User: A proline sits in a target loop, right against the binder. What surrounds it? The target is a chorismate mutase domain-containing protein from a Clostridiales bacterium, and the starting design is a 94-residue minibinder.

Target: MNKLDVLRKDIDLLDKEICELLLNRFAVVKEIGEVKKKEGLPVTNAGREALVLEKVRAAAVNVEEKNALESVYRAVIAASKKLEE

Starting design: SRLEAIRSFLQDQAAAFAIIQRDIDESEASGEPLMPQQIAWKLEDLDAAEKQLGQYEKLIEAEPPSEETAEFLKTVAELKAKRDELEAALKAMQ

The predicted pose of the binder on its target:
Amino acid sequence: MNKLDVLRKDIDLLDKEICELLLNRFAVVKEIGEVKKKEGLPVTNAGREALVLEKVRAAAVNVEEKNALESVYRAVIAASKKLEE
Amino acid sequence: SRLEAIRSFLQDQAAAFAIIQRDIDESEASGEPLMPQQIAWKLEDLDAAEKQLGQYEKLIEAEPPSEETAEFLKTVAELKAKRDELEAALKAMQ
Repeated sequence: MNKLDVLRKDIDLLDKEICELLLNRFAVVKEIGEVKKKEGLPVTNAGREALVLEKVRAAAVNVEEKNALESVYRAVIAASKKLEE
Repeated sequence: SRLEAIRSFLQDQAAAFAIIQRDIDESEASGEPLMPQQIAWKLEDLDAAEKQLGQYEKLIEAEPPSEETAEFLKTVAELKAKRDELEAALKAMQ
């Protein structure tokens, strides 16, 4: 097995973990949405989303990684909203 | 409670606008421009905020009038004005 094959297997394991965490996150977001619906509140909150994105950016040390994480998490948030539709 | 959720929304929105203002101020002080993608994302966030401020204004107006609801409506008006200010500043940076 060459080094590229080993690293590809490492990526496959990471992708599995990322998918599991994302599905868990989707489930929590759906529960939040149900609570808001019961209280007659709008389910989206741009201010709250911006605060989440600020925390996500803070997880990285350099600007390129901060921007990459924000890009990924905006897609995660958008997907979560579509699943609630 | 609904009033607690309204207060939390207003606090979160104010904090989000403060982050946008901070980023503008830091860009201006350093002379380093905001990236075009960052400007676009902030403008999208301000558009979403405009809709949600309108939705929450209606929720506040549906509550029994009180000193607290009057304060919430005042905060909504202030946030709408801040949103417009931030939008203009970001568009000038494009």

Expert: The target's Pro42 lies in a loop running from Gly40 to Asn45, followed by a helix bearing Arg48, Leu51 and Glu54. The binder's first two helices cover this stretch and reach the target's Glu70 and Arg74. Every structure here, and every gain, loss or tie, is computed rather than measured.

User: Each trial mutates the reference, meaning the best design so far. The binder's Gln13, in helix 1, grazes the target's Ala46 and Gly47. How should Q13I rank?

Expert: Level with the reference in predicted binding, so Gln13 stays. Ile13 only brushes Gly47, probably too little contact for a hydrophobic side chain to pay off.

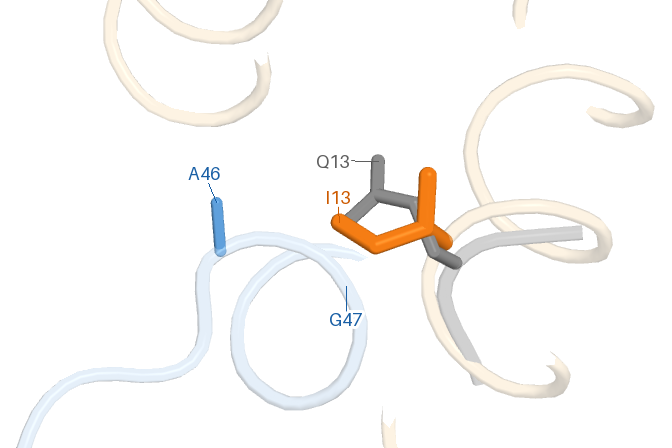
Q13I near the target's Ala46 and Gly47, with the old side chain gray, the new one orange and target residues blue. Only one of the repeated predictions is pictured each time, with dashes for its possible hydrogen bonds; a bond that most other predictions lack is treated as absent in the text.

User: In helix 2, the binder's Gln55 rests on the target's Pro42. Is Q55Y beneficial?

Expert: No, it is predicted to be detrimental. Tyr55 keeps Pro42 and hydrogen-bonds to the target's Gly40 backbone. However, the binder's Gln52 loses its hydrogen bond to Thr44, and its Leu59 leaves Pro42, so the ring may disturb its neighbours.

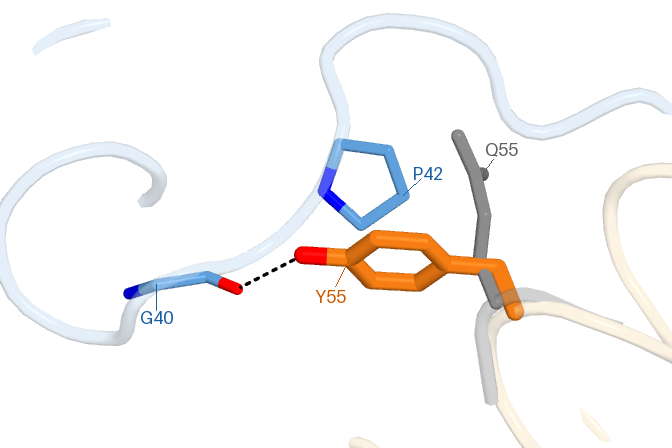
Q55Y with the target's Gly40 and Pro42.

User: The binder's Asp45, in helix 2, forms a salt bridge with the target's Arg74. What does D45N do to the bound state?

Expert: The modelled bound state is about as stable, and Asp45 stays. Neutral Asn45 gives up the bridge but touches the target's Ala46 and hydrogen-bonds to its backbone, which may compensate.

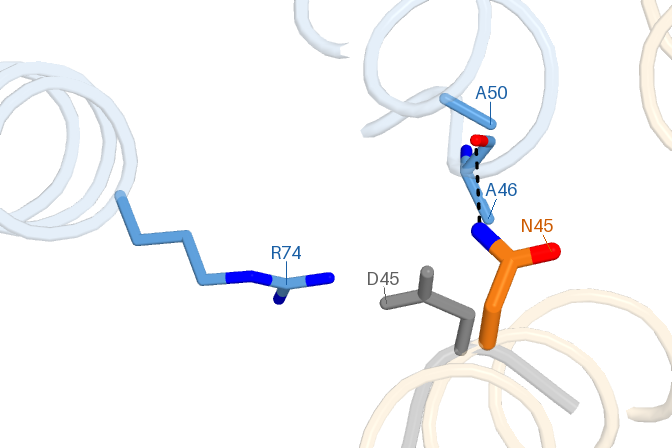
D45N with the target's Ala46, Ala50 and Arg74.

User: Ile19, in the binder's helix 1, leans on the target's Glu54. Where does I19M rank?

Expert: Alongside the reference in predicted binding, so it is not kept. The longer methionine also reaches the target's Ala50 and Leu51, but the binder's Ala15 loses Leu51, perhaps cancelling the gain.

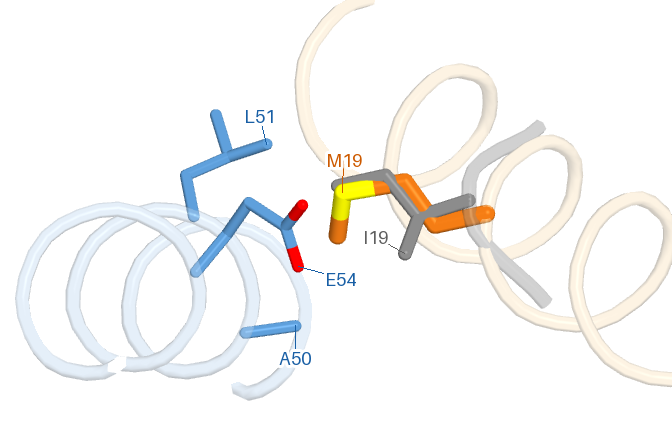
I19M with the target's Ala50, Leu51 and Glu54.

User: The binder's Leu59, in helix 2, touches the target's Pro42. Does L59I help engagement?

Expert: Yes, it is predicted to help, and this variant becomes the reference. Ile59 meets the target's Leu41 as well as Pro42. Branching closer to the backbone may fit this hydrophobic patch more snugly.

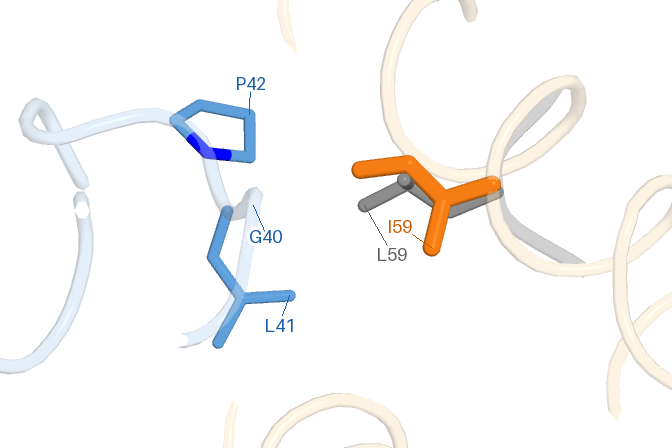
L59I with the target's Gly40, Leu41 and Pro42.

User: With Ile59 against that Leu41 and Pro42, how does I59M affect the bound state?

Expert: The modelled complex is destabilised. Met59 keeps only Pro42, and the binder's Arg2 loses a hydrogen bond to the target's Glu39 backbone. A long, flexible chain apparently fits less well.

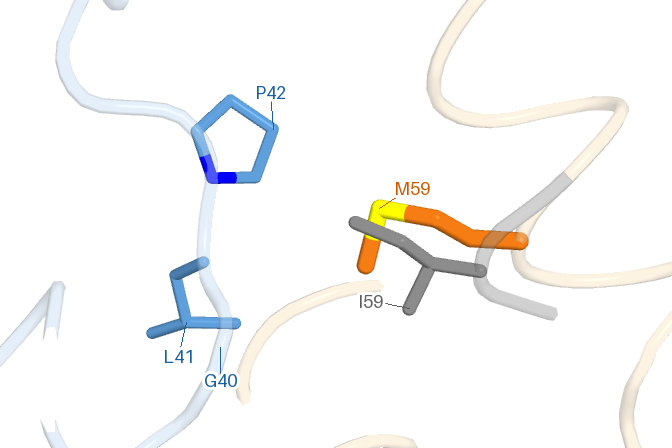
I59M with the target's Gly40, Leu41 and Pro42.

User: In helix 1, the binder's Asp12 touches the target's Gly47, Arg48 and Leu51, forming a salt bridge with the arginine. How does D12E rank?

Expert: About even in predicted binding, so Asp12 remains. Glu12 still touches Arg48 and Leu51, and a hydrogen bond to the target's Asn45 replaces the bridge. Keeping a negative charge near the arginine may be enough.

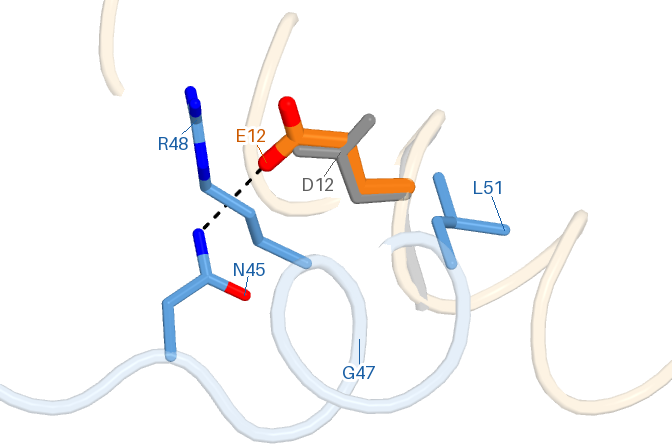
D12E with the target's Asn45, Gly47, Arg48 and Leu51.

User: Is D12S beneficial, replacing that same bridging aspartate?

Expert: No, the prediction is that it harms binding. Ser12 touches only the target's Gly47. Small and uncharged, it seems unable to engage Arg48 or Leu51.

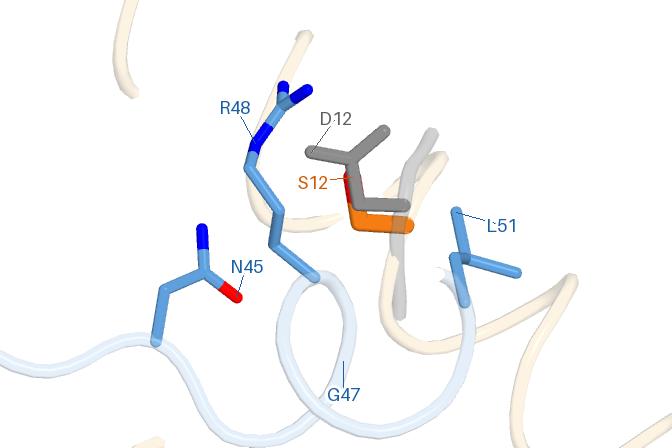
D12S with the target's Asn45, Gly47, Arg48 and Leu51.

User: Arg22, in the binder's helix 1, makes a salt bridge with the target's Glu54. What is the impact of R22T?

Expert: The bound state is computed to be less stable. Thr22 has no lasting contact with the target, presumably lacking both the reach and the charge to pair with Glu54.

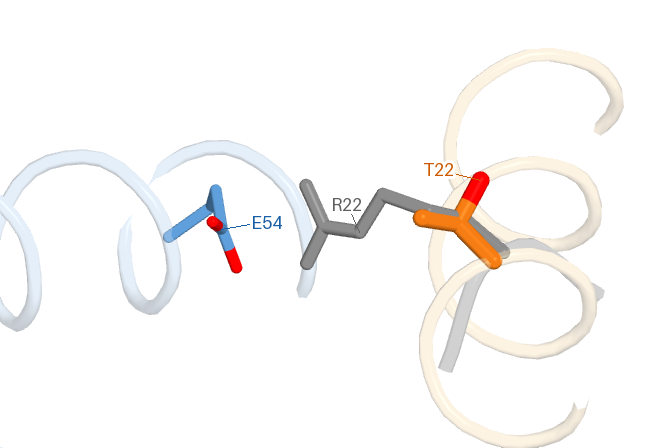
R22T with the target's Glu54.

User: The binder's Gln38, in helix 2, hydrogen-bonds to the target's Glu70. Where does Q38Y stand?

Expert: Below the reference in predicted binding. Tyr38 lies against the target's Arg57 instead, and the binder's Lys42 comes close to the target's Arg74. The lost hydrogen bond and repulsion between those positive charges could both contribute.

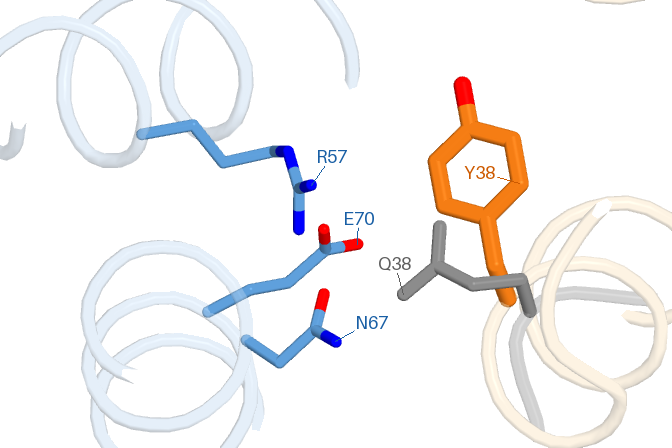
Q38Y with the target's Arg57, Asn67 and Glu70.

User: Back at the binder's Arg22, paired with the target's Glu54, is R22S an advantage?

Expert: No, it is expected to weaken binding. Serine, like threonine, makes no sustained target contact, which suggests that the missing salt bridge is the problem.

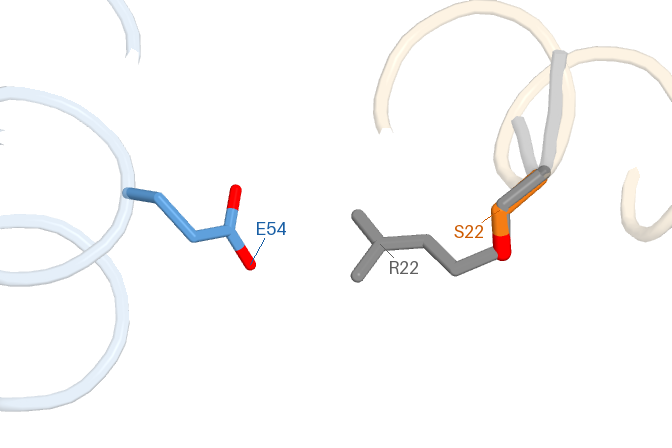
R22S with the target's Glu54.

User: In helix 2, the binder's Gln52 lies along the target's Thr44, Asn45 and Ala46, hydrogen-bonding to Thr44 and the Ala46 backbone. How does Q52N affect the complex?

Expert: It is predicted to stabilise it, and joins L59I in the new reference. Asn52 hydrogen-bonds to the backbone of both Thr44 and Ala46. The shorter amide probably matches the main chain here, with less flexibility to lose on binding.

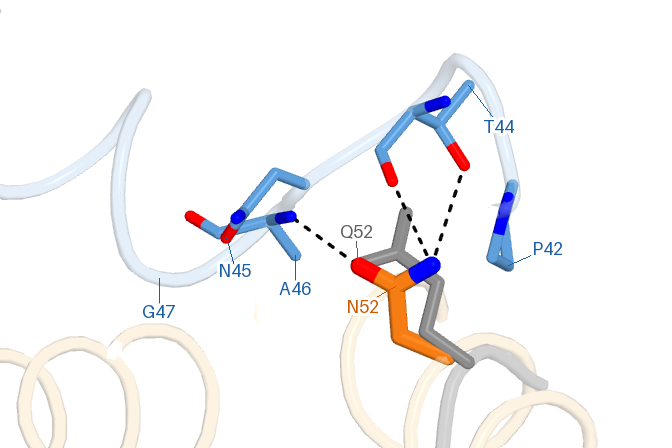
Q52N with the target's Pro42, Thr44, Asn45, Ala46 and Gly47.

User: Given those backbone hydrogen bonds from Asn52, how does N52M rank?

Expert: Far below the reference in predicted binding. Met52 rests against the target's Pro42 and Thr44 but cannot replace the hydrogen bonds, likely leaving polar backbone groups covered without a partner.

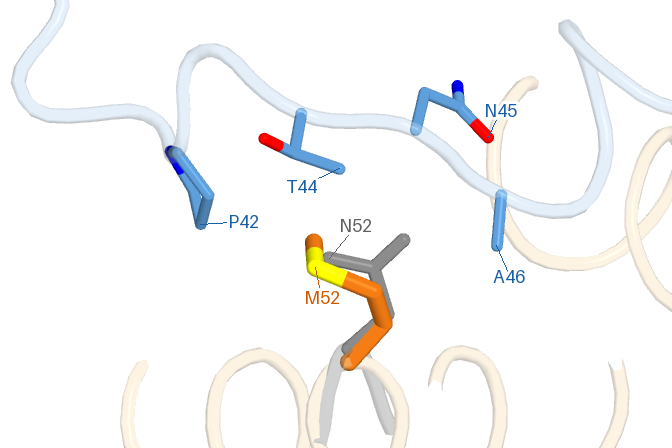
N52M with the target's Pro42, Thr44, Asn45 and Ala46.

User: The binder's Ile59 still covers the target's Leu41 and Pro42. Is I59A beneficial?

Expert: No, it is computed to be inconsequential, so Ile59 stays. Ala59 only skims Leu41, and the binder's Ala5 loses that residue, while its Arg2 gains a hydrogen bond to the target's Gly40 backbone. That may compensate, but the tie cautions against crediting isoleucine's earlier gain to contact area alone.

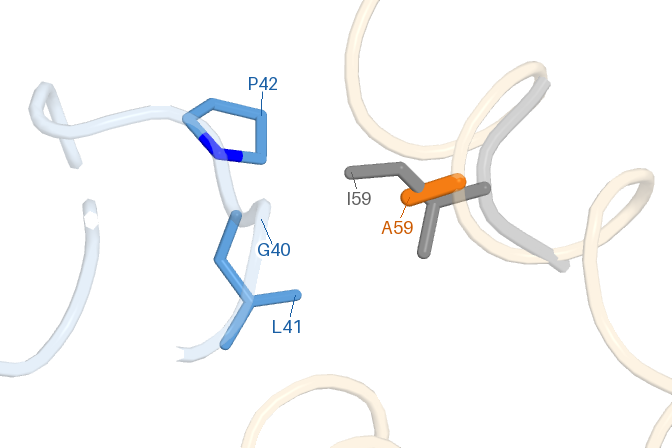
I59A with the target's Gly40, Leu41 and Pro42.

User: In this reference, the binder's Asp12 touches the target's Arg48 and Leu51 without a clear salt bridge. What does D12L do to the bound state?

Expert: The modelled complex is strongly destabilised. Leu12 touches both residues plus Gly47, while the binder's Gln13 loses a hydrogen bond to the Gly47 backbone. A greasy side chain seems a poor substitute for an acid beside Arg48.

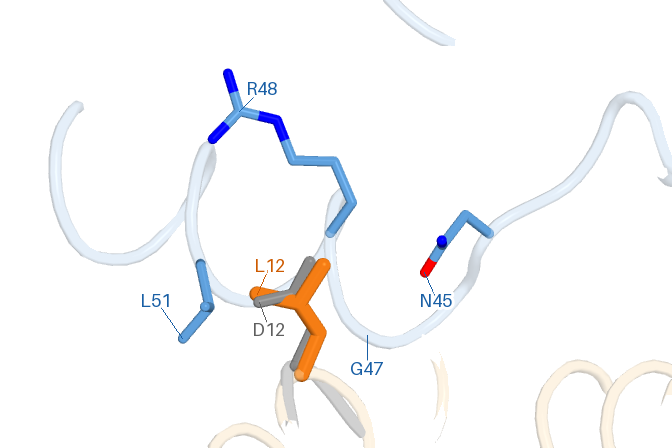
D12L with the target's Asn45, Gly47, Arg48 and Leu51.

User: And where does D12Y rank, replacing the same aspartate beside Arg48 and Leu51?

Expert: Below the reference in predicted binding. Tyr12 also meets the target's Gly47, Arg48 and Leu51. Serine, leucine and tyrosine all lose ground while glutamate holds it, which points to charge mattering more than size.

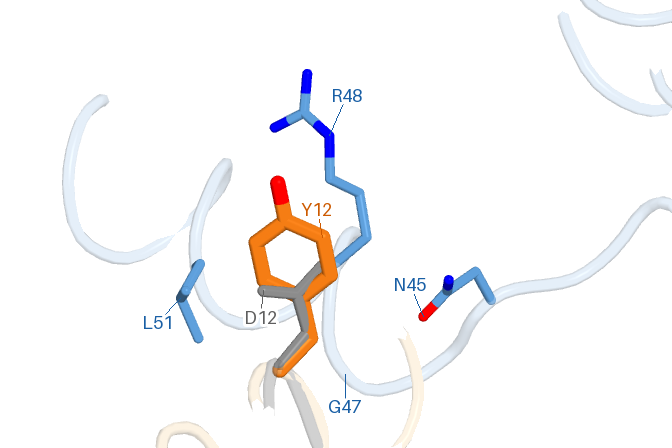
D12Y with the target's Asn45, Gly47, Arg48 and Leu51.

User: Ala15, in the binder's helix 1, touches the target's Leu51. Does A15M improve engagement?

Expert: No, it makes little predicted difference and is not adopted. Met15 meets the same leucine and nothing new, so its extra length probably goes unused.

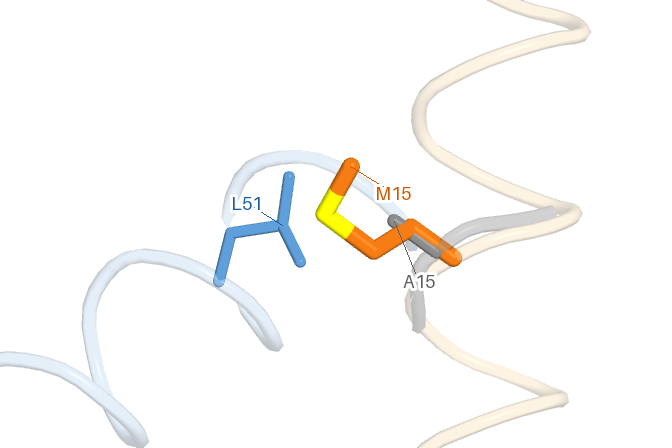
A15M with the target's Leu51.

User: The binder's Phe9, also in helix 1, makes glancing contact with the target's Asn45. How does F9N affect the bound state?

Expert: Its predicted stability is essentially unchanged, so Phe9 stays. Asn9 settles against Asn45 and hydrogen-bonds to it, but the binder's Arg2 loses its bond to the target's Glu39 backbone, possibly an even trade.

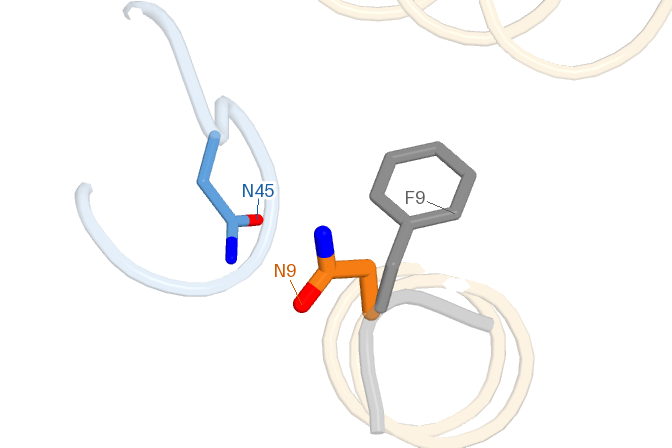
F9N with the target's Asn45.

User: Which design comes out best overall?

Expert: The one carrying Q52N+L59I. It is predicted to bind far better than the start, and its interface is modelled with confidence.

Final design: SRLEAIRSFLQDQAAAFAIIQRDIDESEASGEPLMPQQIAWKLEDLDAAEKNLGQYEKIIEAEPPSEETAEFLKTVAELKAKRDELEAALKAMQ

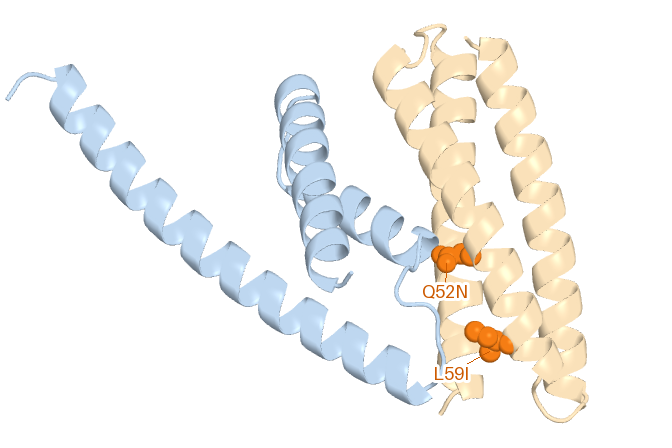
The final complex, with the target pale blue, the binder pale orange and the side chains that differ from the start as orange spheres.

User: So what does this target want from a binder?

Expert: The predictions favor a short amide at binder position 52, where asparagine bonds to the backbone of the target's Thr44 and Ala46. They favor an acid at 12, beside the target's Arg48, and a long positive side chain at 22, facing its Glu54. At 59, over the target's Leu41 and Pro42, isoleucine beats leucine and methionine, though alanine does about as well.

Glutamine is preferred to tyrosine at both 38 and 55. The binder's Trp41 lies against the target's Glu70, Ser71 and Arg74, and its Tyr56 against Pro42, but neither is varied, so their importance is untested. Positions 9, 13, 15, 19 and 45 each tolerate the substitution tried.

Above all, the predictions argue against trading the polar side chains at 12 and 52 for hydrophobic ones, even when these add contact, and against short, uncharged residues at 12 or 22.